Designing a nanobody against a Corynebacterium helix-turn-helix regulator

The target was a helix-turn-helix transcriptional regulator from Corynebacterium, or possibly one domain of it: MASDLPAEAPVRRYANWPNAHIEAHDPVMRKLQDFARNVQKLTLDGSYPSAKDLAEACGIPTSTITRIIRGEMIPTGRVIANIEVTTGKPLWPRHRSNRYGSQ

The starting binder was a nanobody with this sequence: QVQLVESGGGVVQPGRSLRLSCAASGFLSSFPAIGWYRQAPGKQRELVARIWVGDGEINYADSVKGRFTISRDNSKNTMYLQMNSLKPEDTAVYYCAAGDWDLDLDPKWYWGQGTQVTVSS

This is the structural model for those sequences.
Amino acid sequence: MASDLPAEAPVRRYANWPNAHIEAHDPVMRKLQDFARNVQKLTLDGSYPSAKDLAEACGIPTSTITRIIRGEMIPTGRVIANIEVTTGKPLWPRHRSNRYGSQ
Amino acid sequence: QVQLVESGGGVVQPGRSLRLSCAASGFLSSFPAIGWYRQAPGKQRELVARIWVGDGEINYADSVKGRFTISRDNSKNTMYLQMNSLKPEDTAVYYCAAGDWDLDLDPKWYWGQGTQVTVSS
Repeated sequence: MASDLPAEAPVRRYANWPNAHIEAHDPVMRKLQDFARNVQKLTLDGSYPSAKDLAEACGIPTSTITRIIRGEMIPTGRVIANIEVTTGKPLWPRHRSNRYGSQ
Repeated sequence: QVQLVESGGGVVQPGRSLRLSCAASGFLSSFPAIGWYRQAPGKQRELVARIWVGDGEINYADSVKGRFTISRDNSKNTMYLQMNSLKPEDTAVYYCAAGDWDLDLDPKWYWGQGTQVTVSS
């Protein structure tokens, strides 16, 4: 990843974002990974034909969706809420559960 | 391009079991999603079972929950669908599938040629 990404961008810490193994001491990044994966799944499970269609439904730029999935930005709470409300799906993982299916 | 080949289909009586296998020419572990879909005559293709490879999440269609189990064996590069308690409504062509995203994050699905499962009373 290029050095011009924000310092806090997840992909700078985990190059294979969102599919990287997240260390046990890094639970915030695990939650961000789970969100990115859940958003990405919407573009492959038939819910939305593409990242563009998802972004249009949410009323946000396509680049916001693709940057979240690629780990090039951390989504704001407003963006998270927008996508959840628009899709009707619980995309942000619940606190106190750090186990997601086997990897 | 990946090639997917299903096997294990056939004609069975209701209540019996079948196990479908899917062999792949490329590594199934390299795809974000792998699974089984089916298409009955006159109906649209529908999801049966899917594994999200990155986190291991598995999804089943409601109509098969508790009866079907999807699994994979990475050492054999093979995916399976164990189908128990088969019903006539399970009659369909079953497709092995692998899903990916292209560089623009558009979905890209690869399909096998299908294997027929017929459950007749």

The site was largely helical. Target residues Arg37, Gln40, Lys41, Thr43 and Leu44 formed one stretch, Thr66, Ile69 and Arg70 another, and loops supplied Asn19, Asp45, Pro49 and Ser50. The nanobody met this mixed charged and nonpolar surface with two of its binding loops. CDR2 lay against target Arg37, Lys41, Leu44 and Asp45, while CDR3 reached from around Leu44 to Pro49 and Arg70.

Residues are numbered sequentially along each chain, not by an antibody convention. Every structure and every effect on binding described here was computed, and none was measured. Each trial made one substitution in the best design so far, the incumbent, and was judged against it.

1. The first trial put phenylalanine in place of Asp55 in the binder's CDR2, and affinity was expected to stay about the same. The aspartate had rested against target Arg37 and formed a salt bridge with Lys41, whereas the ring lay against both. Contact with their long side chains may have made up for the lost charge pair. Asp55 stayed.

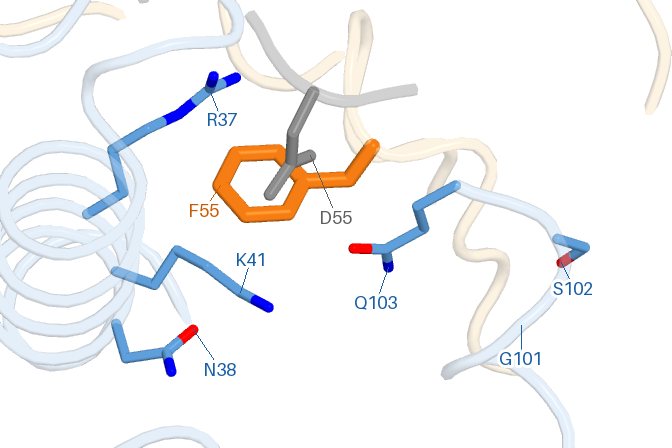
Phenylalanine (orange) in place of binder Asp55 (gray), with target Arg37, Lys41 and other nearby residues in blue. Each close-up shows one of several predicted models, with close polar atoms joined by dashes; the text counts only contacts that most of the models share.

2. Aspartate in place of Trp109, in CDR3, was expected to reduce affinity sharply. The tryptophan had covered target Leu44, and the variant could not be placed reliably on the target. A small, charged group was presumably a poor partner for a leucine, since burying a carboxylate strips away its water.

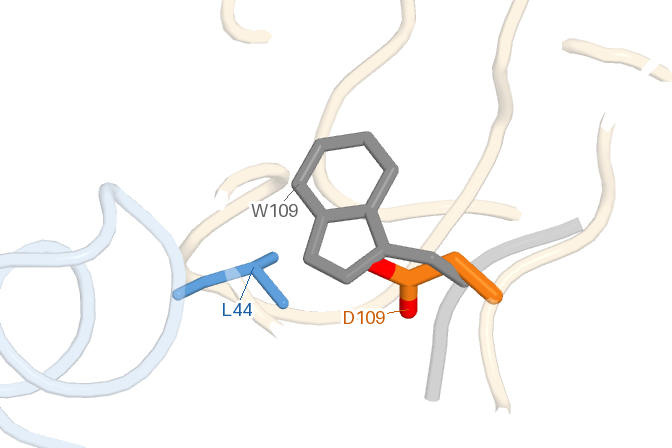
Aspartate in place of binder Trp109, overlaid on the incumbent's pose beside target Leu44.

3. With threonine in place of Arg50 in CDR2, predicted affinity was reduced. The arginine had reached target Asp45, but threonine made no lasting contact, and the backbone hydrogen bond from binder Gly54 to target Arg37 also disappeared. Length, and perhaps positive charge near the aspartate, seemed to matter.

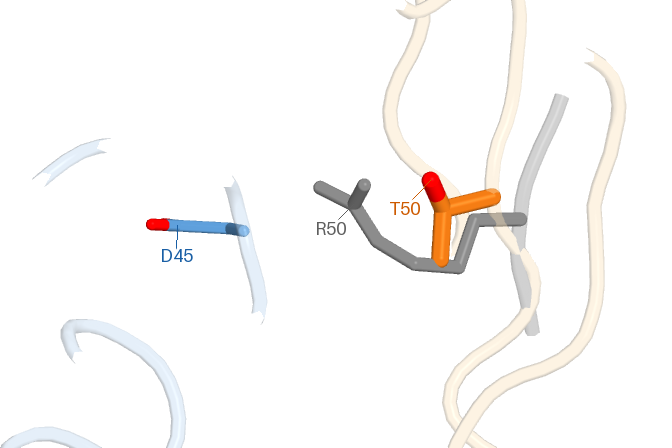
Threonine in place of binder Arg50, with target Asp45.

4. Leucine in place of Asp106 in CDR3 brought a large reduction in expected affinity. The aspartate had only grazed target Ser50, yet the variant had no dependable binding arrangement. So faint a contact did not explain the loss, although the aspartate may have helped shape the loop.

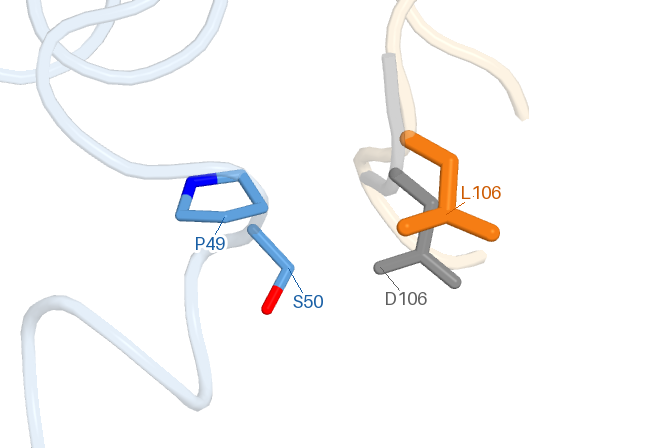
Leucine in place of binder Asp106, near target Pro49 and Ser50.

5. Next came glutamate in place of Trp52 in CDR2, which was expected to reduce affinity greatly. The indole ring had spanned target Lys41, Leu44 and Asp45, and no trustworthy complex emerged for the variant. Glutamate probably gave up that broad packing while bringing a negative charge close to target Asp45.

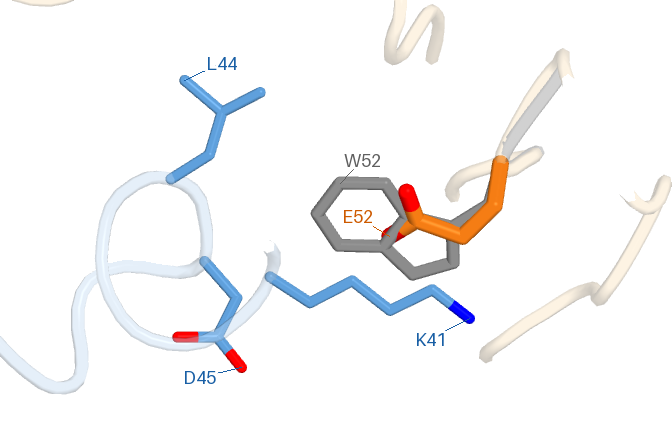
Glutamate in place of binder Trp52, overlaid on the incumbent's pose with target Lys41, Leu44 and Asp45.

6. Serine in place of Trp52 was also expected to reduce affinity severely. Again the binder's position was uncertain. Because serine is neutral, charge repulsion could not account for both results, and the likelier common cause was removal of the large ring from target Lys41, Leu44 and Asp45.

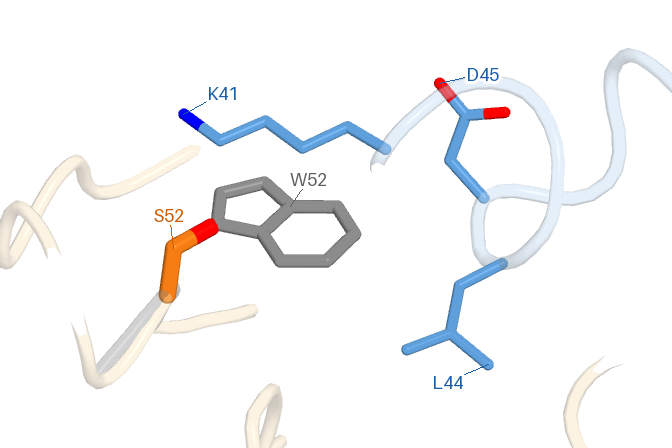
Serine in place of binder Trp52, set on the incumbent's pose with target Lys41, Leu44 and Asp45.

7. Tyrosine in place of Trp52 reduced predicted affinity, though less drastically. It kept contact with target Lys41 but lost Leu44 and Asp45, and a new contact between binder Pro107 and target Thr43 did not make up the difference. An aromatic ring apparently preserved part of what tryptophan supplied.

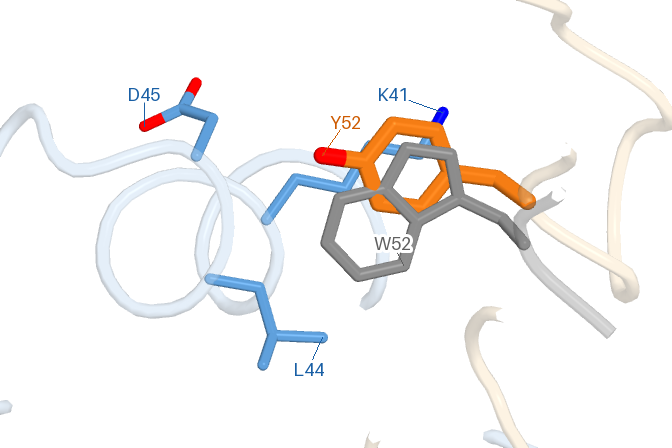
Tyrosine in place of binder Trp52, with target Lys41, Leu44 and Asp45.

8. Putting asparagine in place of Arg50 was expected to reduce affinity. As with threonine, the contact with target Asp45 lapsed, along with the hydrogen bond from binder Gly54 to target Arg37. Two shorter, neutral residues had now behaved alike, suggesting that polarity alone could not stand in for arginine.

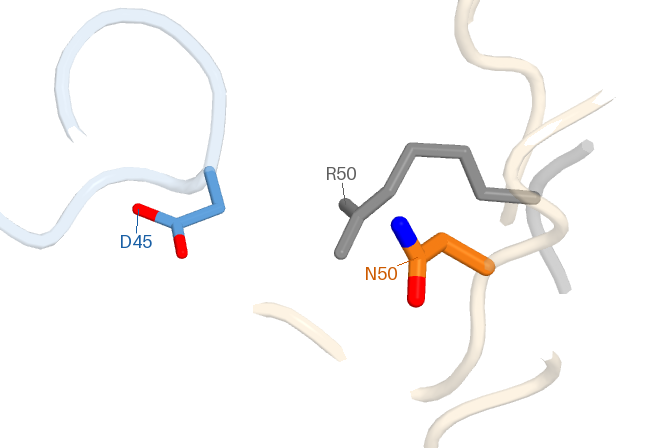
Asparagine in place of binder Arg50, with target Asp45.

9. Glutamine in place of Lys108, in CDR3, left expected affinity essentially unchanged. Lysine had merely brushed target Leu44, and glutamine had no consistent partner. The bond from binder Gly54 to target Arg37 vanished here too, so its loss alone probably did not explain the results at binder position 50. The incumbent kept Lys108.

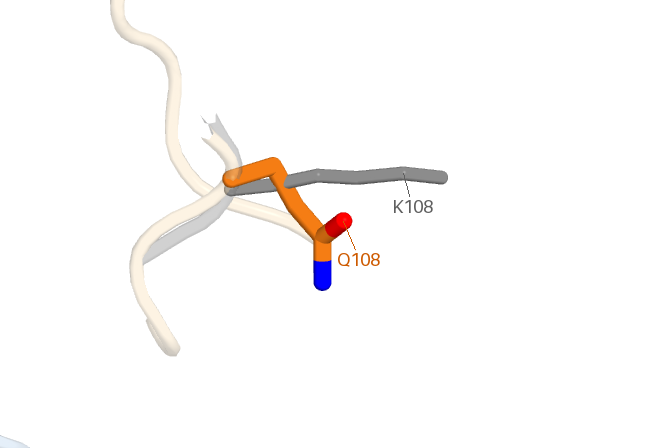
Glutamine in place of binder Lys108, with no target residue close enough to show.

10. With tyrosine in place of Lys108, a steep reduction in affinity was predicted. The variant had no reliable placement, and the lysine's marginal contact with target Leu44 offered no explanation. Lost charge was unlikely to be the whole cause, since neutral glutamine had been tolerated.

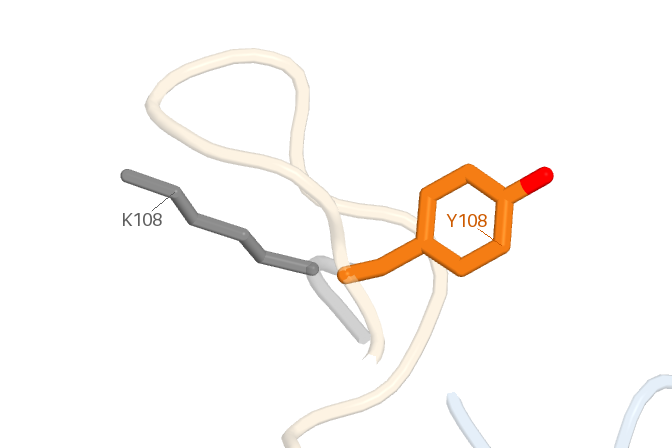
Tyrosine in place of binder Lys108, overlaid on the incumbent's pose with no target residue nearby.

11. Histidine in place of Leu105 in CDR3 was expected to make little difference to affinity. Like leucine, it sat against target Thr66 and Ile69, and it added both packing and a hydrogen bond with Arg70. The cost of burying a more polar ring may have cancelled those gains. Leu105 was retained.

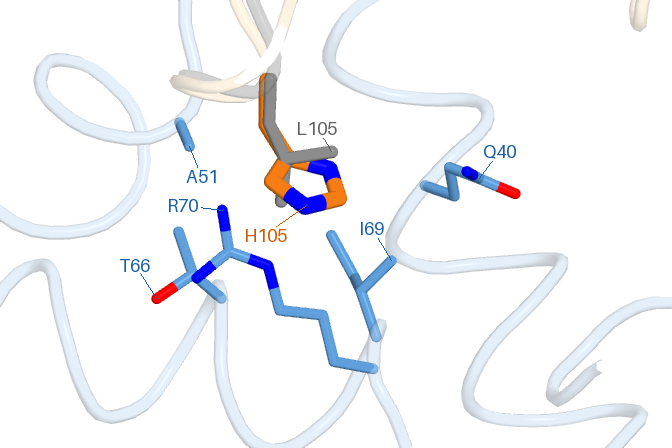
Histidine in place of binder Leu105, among target residues including Thr66, Ile69 and Arg70.

12. Asparagine in place of Lys108 was expected to reduce affinity heavily. Lysine had hardly met target Leu44, and the variant's complex was too uncertain to interpret. Bulk could not explain both this and the tyrosine result. Perhaps the loop needed a long, flexible side chain here, as lysine and glutamine both have.

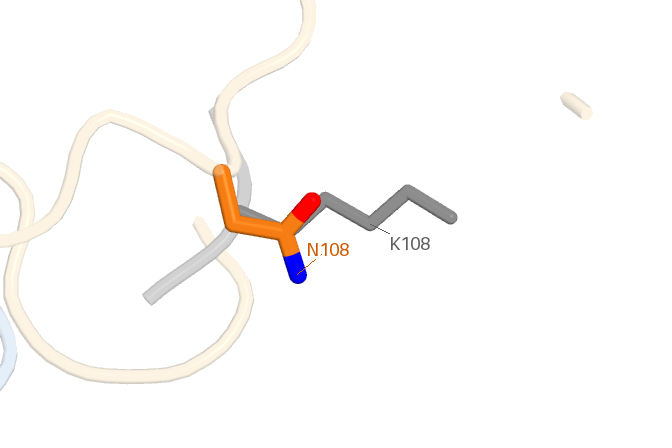
Asparagine in place of binder Lys108, set on the incumbent's pose with no target residue in range.

13. Aspartate in place of Trp101, in CDR3, greatly reduced predicted affinity. This tryptophan had done two jobs, lying against target Gln40 and Leu44 and hydrogen bonding to Thr43. The variant gave no convincing arrangement, plausibly because aspartate offers neither the broad nonpolar face nor the hydrogen bond donor of an indole.

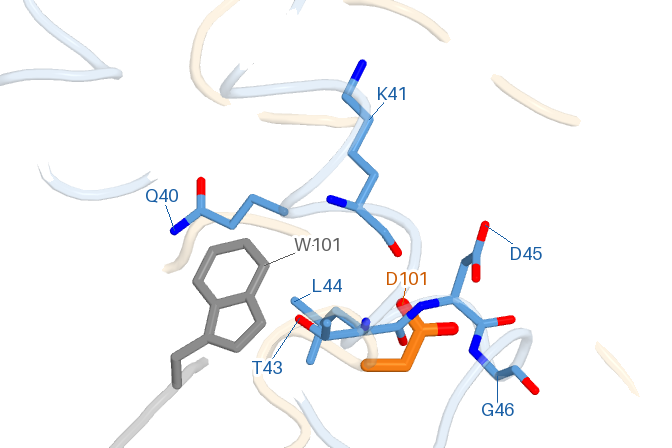
Aspartate in place of binder Trp101, overlaid on the incumbent's pose near target Gln40, Thr43, Leu44 and their neighbours.

14. Asparagine in place of Gly54, in CDR2, was expected to enhance affinity. Glycine had made a backbone hydrogen bond to target Arg37, whereas asparagine bonded to target Asn19. Adding a polar side chain apparently let the binder reach a loop beside the helix. This variant became the incumbent, and Asn54 was carried forward.

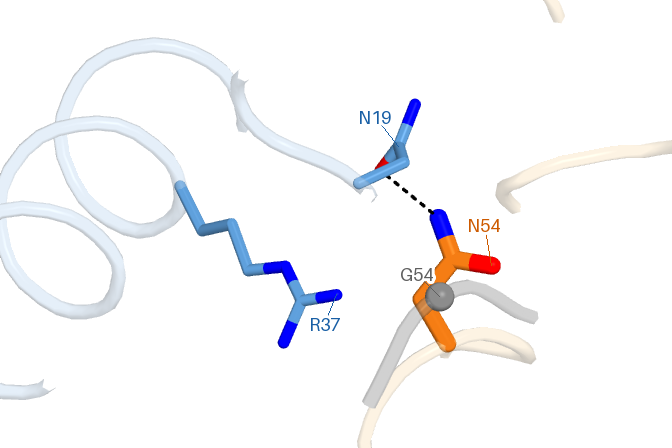
Asparagine in place of binder Gly54, with target Asn19 and Arg37.

15. On that background, phenylalanine in place of Trp52 left predicted affinity about level. The ring kept target Lys41 and Asp45 but released Leu44, which binder Pro32 and Ala33 now touched. That new packing may have offset both the smaller ring and the loss of the bond from binder Asn54 to target Asn19. Tyrosine had been tried on the earlier incumbent, so its hydroxyl could not be singled out as the difference. Trp52 stayed.

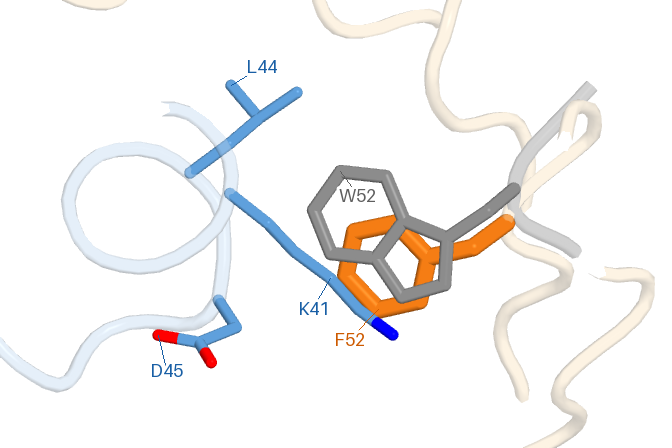
Phenylalanine in place of binder Trp52, with target Lys41, Leu44 and Asp45.

16. Phenylalanine in place of Asp55 was tried again, and this time it was expected to reduce affinity. As before, a salt bridge to target Lys41 gave way to packing against Arg37 and Lys41. Binder Pro107 gained contact with target Thr43, but binder Asn54 lost its bond to target Asn19. A formerly neutral substitution may thus have become costly by disturbing its new neighbour.

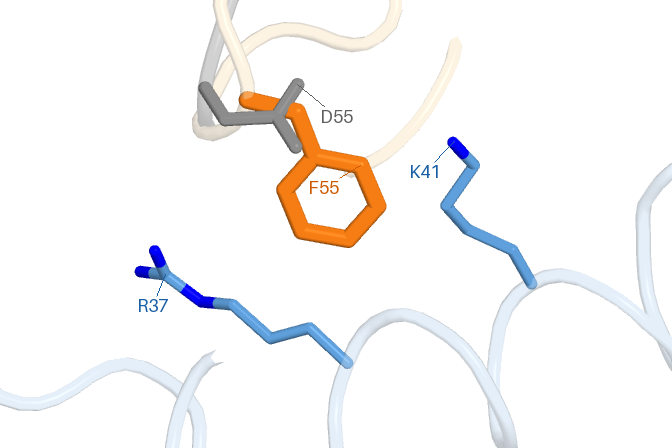
Phenylalanine in place of binder Asp55, with target Arg37 and Lys41.

17. In CDR3, phenylalanine in place of Asp100 was expected to enhance affinity. Old and new residues alike only skimmed target Leu44, but binder Pro107 now settled against target Thr43. That contact had also appeared in two losing variants, so it was an incomplete explanation. Exchanging a charge for a nonpolar ring may have helped seat the loop. The new incumbent carried both Asn54 and Phe100.

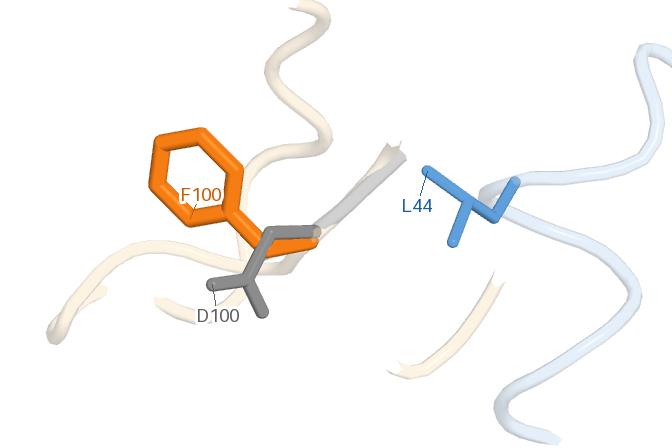
Phenylalanine in place of binder Asp100, with target Leu44.

18. Serine in place of Gly99 in CDR3 was expected to reduce affinity by a wide margin. Glycine had lightly touched target Leu44, serine found no stable contact, and the binder shifted. Binder Phe27 met target His21, while binder Ser29 and Phe31 made backbone hydrogen bonds to target Arg37. In exchange, binder Arg50 left target Asp45, and binder Asn54 and Trp101 lost their bonds to target Asn19 and Thr43. The earlier fit probably depended on glycine's small size or backbone freedom.

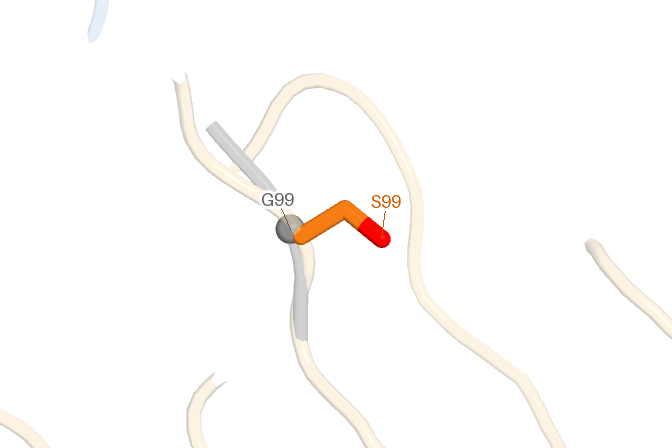
Serine in place of binder Gly99, with the incumbent laid onto the variant's pose and no target residue near enough to draw.

19. Isoleucine in place of Leu103 in CDR3 produced no appreciable change in expected affinity. Both residues made a backbone hydrogen bond to target Arg70, an interaction that presumably depended little on where the side chain branched. The incumbent stood.

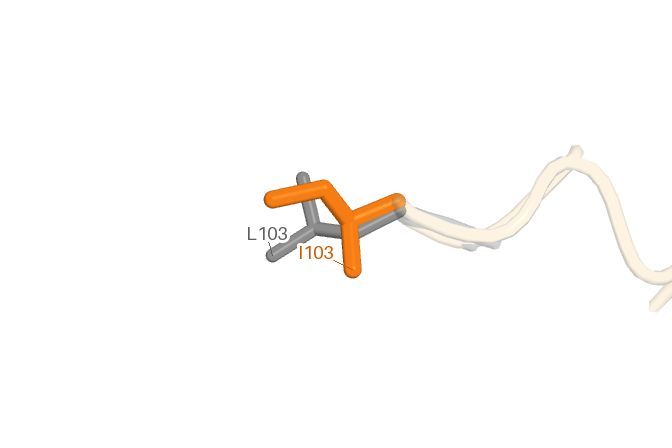
Isoleucine in place of binder Leu103, with no target residue close enough to show.

The best design overall had asparagine in place of Gly54 and phenylalanine in place of Asp100: QVQLVESGGGVVQPGRSLRLSCAASGFLSSFPAIGWYRQAPGKQRELVARIWVNDGEINYADSVKGRFTISRDNSKNTMYLQMNSLKPEDTAVYYCAAGFWDLDLDPKWYWGQGTQVTVSS

Together these substitutions were expected to enhance affinity greatly over the starting nanobody, although confidence in the modelled interface was only moderate.

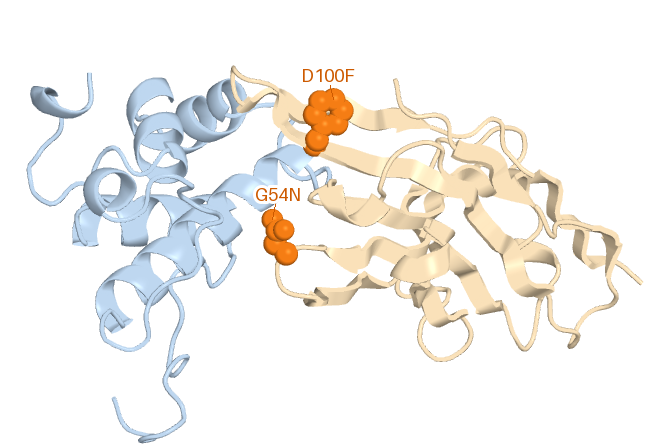
The whole final complex, with the target in pale blue, the binder in pale orange, and binder Asn54 and Phe100 as orange spheres.

Against this target, the predictions favored broad aromatic cover around its Leu44, supplied by binder Trp52, Trp101 and Trp109, with phenylalanine a workable alternative at 52. Around that core they favored polar partners: a long, positive Arg50 beside target Asp45, Asn54 reaching target Asn19, and an acidic Asp55 paired with target Lys41. Binder Glu57 also formed a salt bridge to that lysine but was never varied. In CDR3, phenylalanine was preferred to aspartate at 100. Leucine or isoleucine served at 103 by target Arg70, and leucine or histidine at 105 by target Thr66 and Ile69, while the untested binder Pro107 rested on target Thr43 and Pro49.

The predictions disfavored small or acidic replacements for the binder's interface tryptophans, shorter neutral residues at 50, and phenylalanine at 55 once Asn54 was present. They also favored keeping binder Gly99, Asp106 and either lysine or glutamine at 108. Those positions scarcely touched the target, yet substitutions there caused large reductions in expected affinity, possibly by altering the shape of CDR3.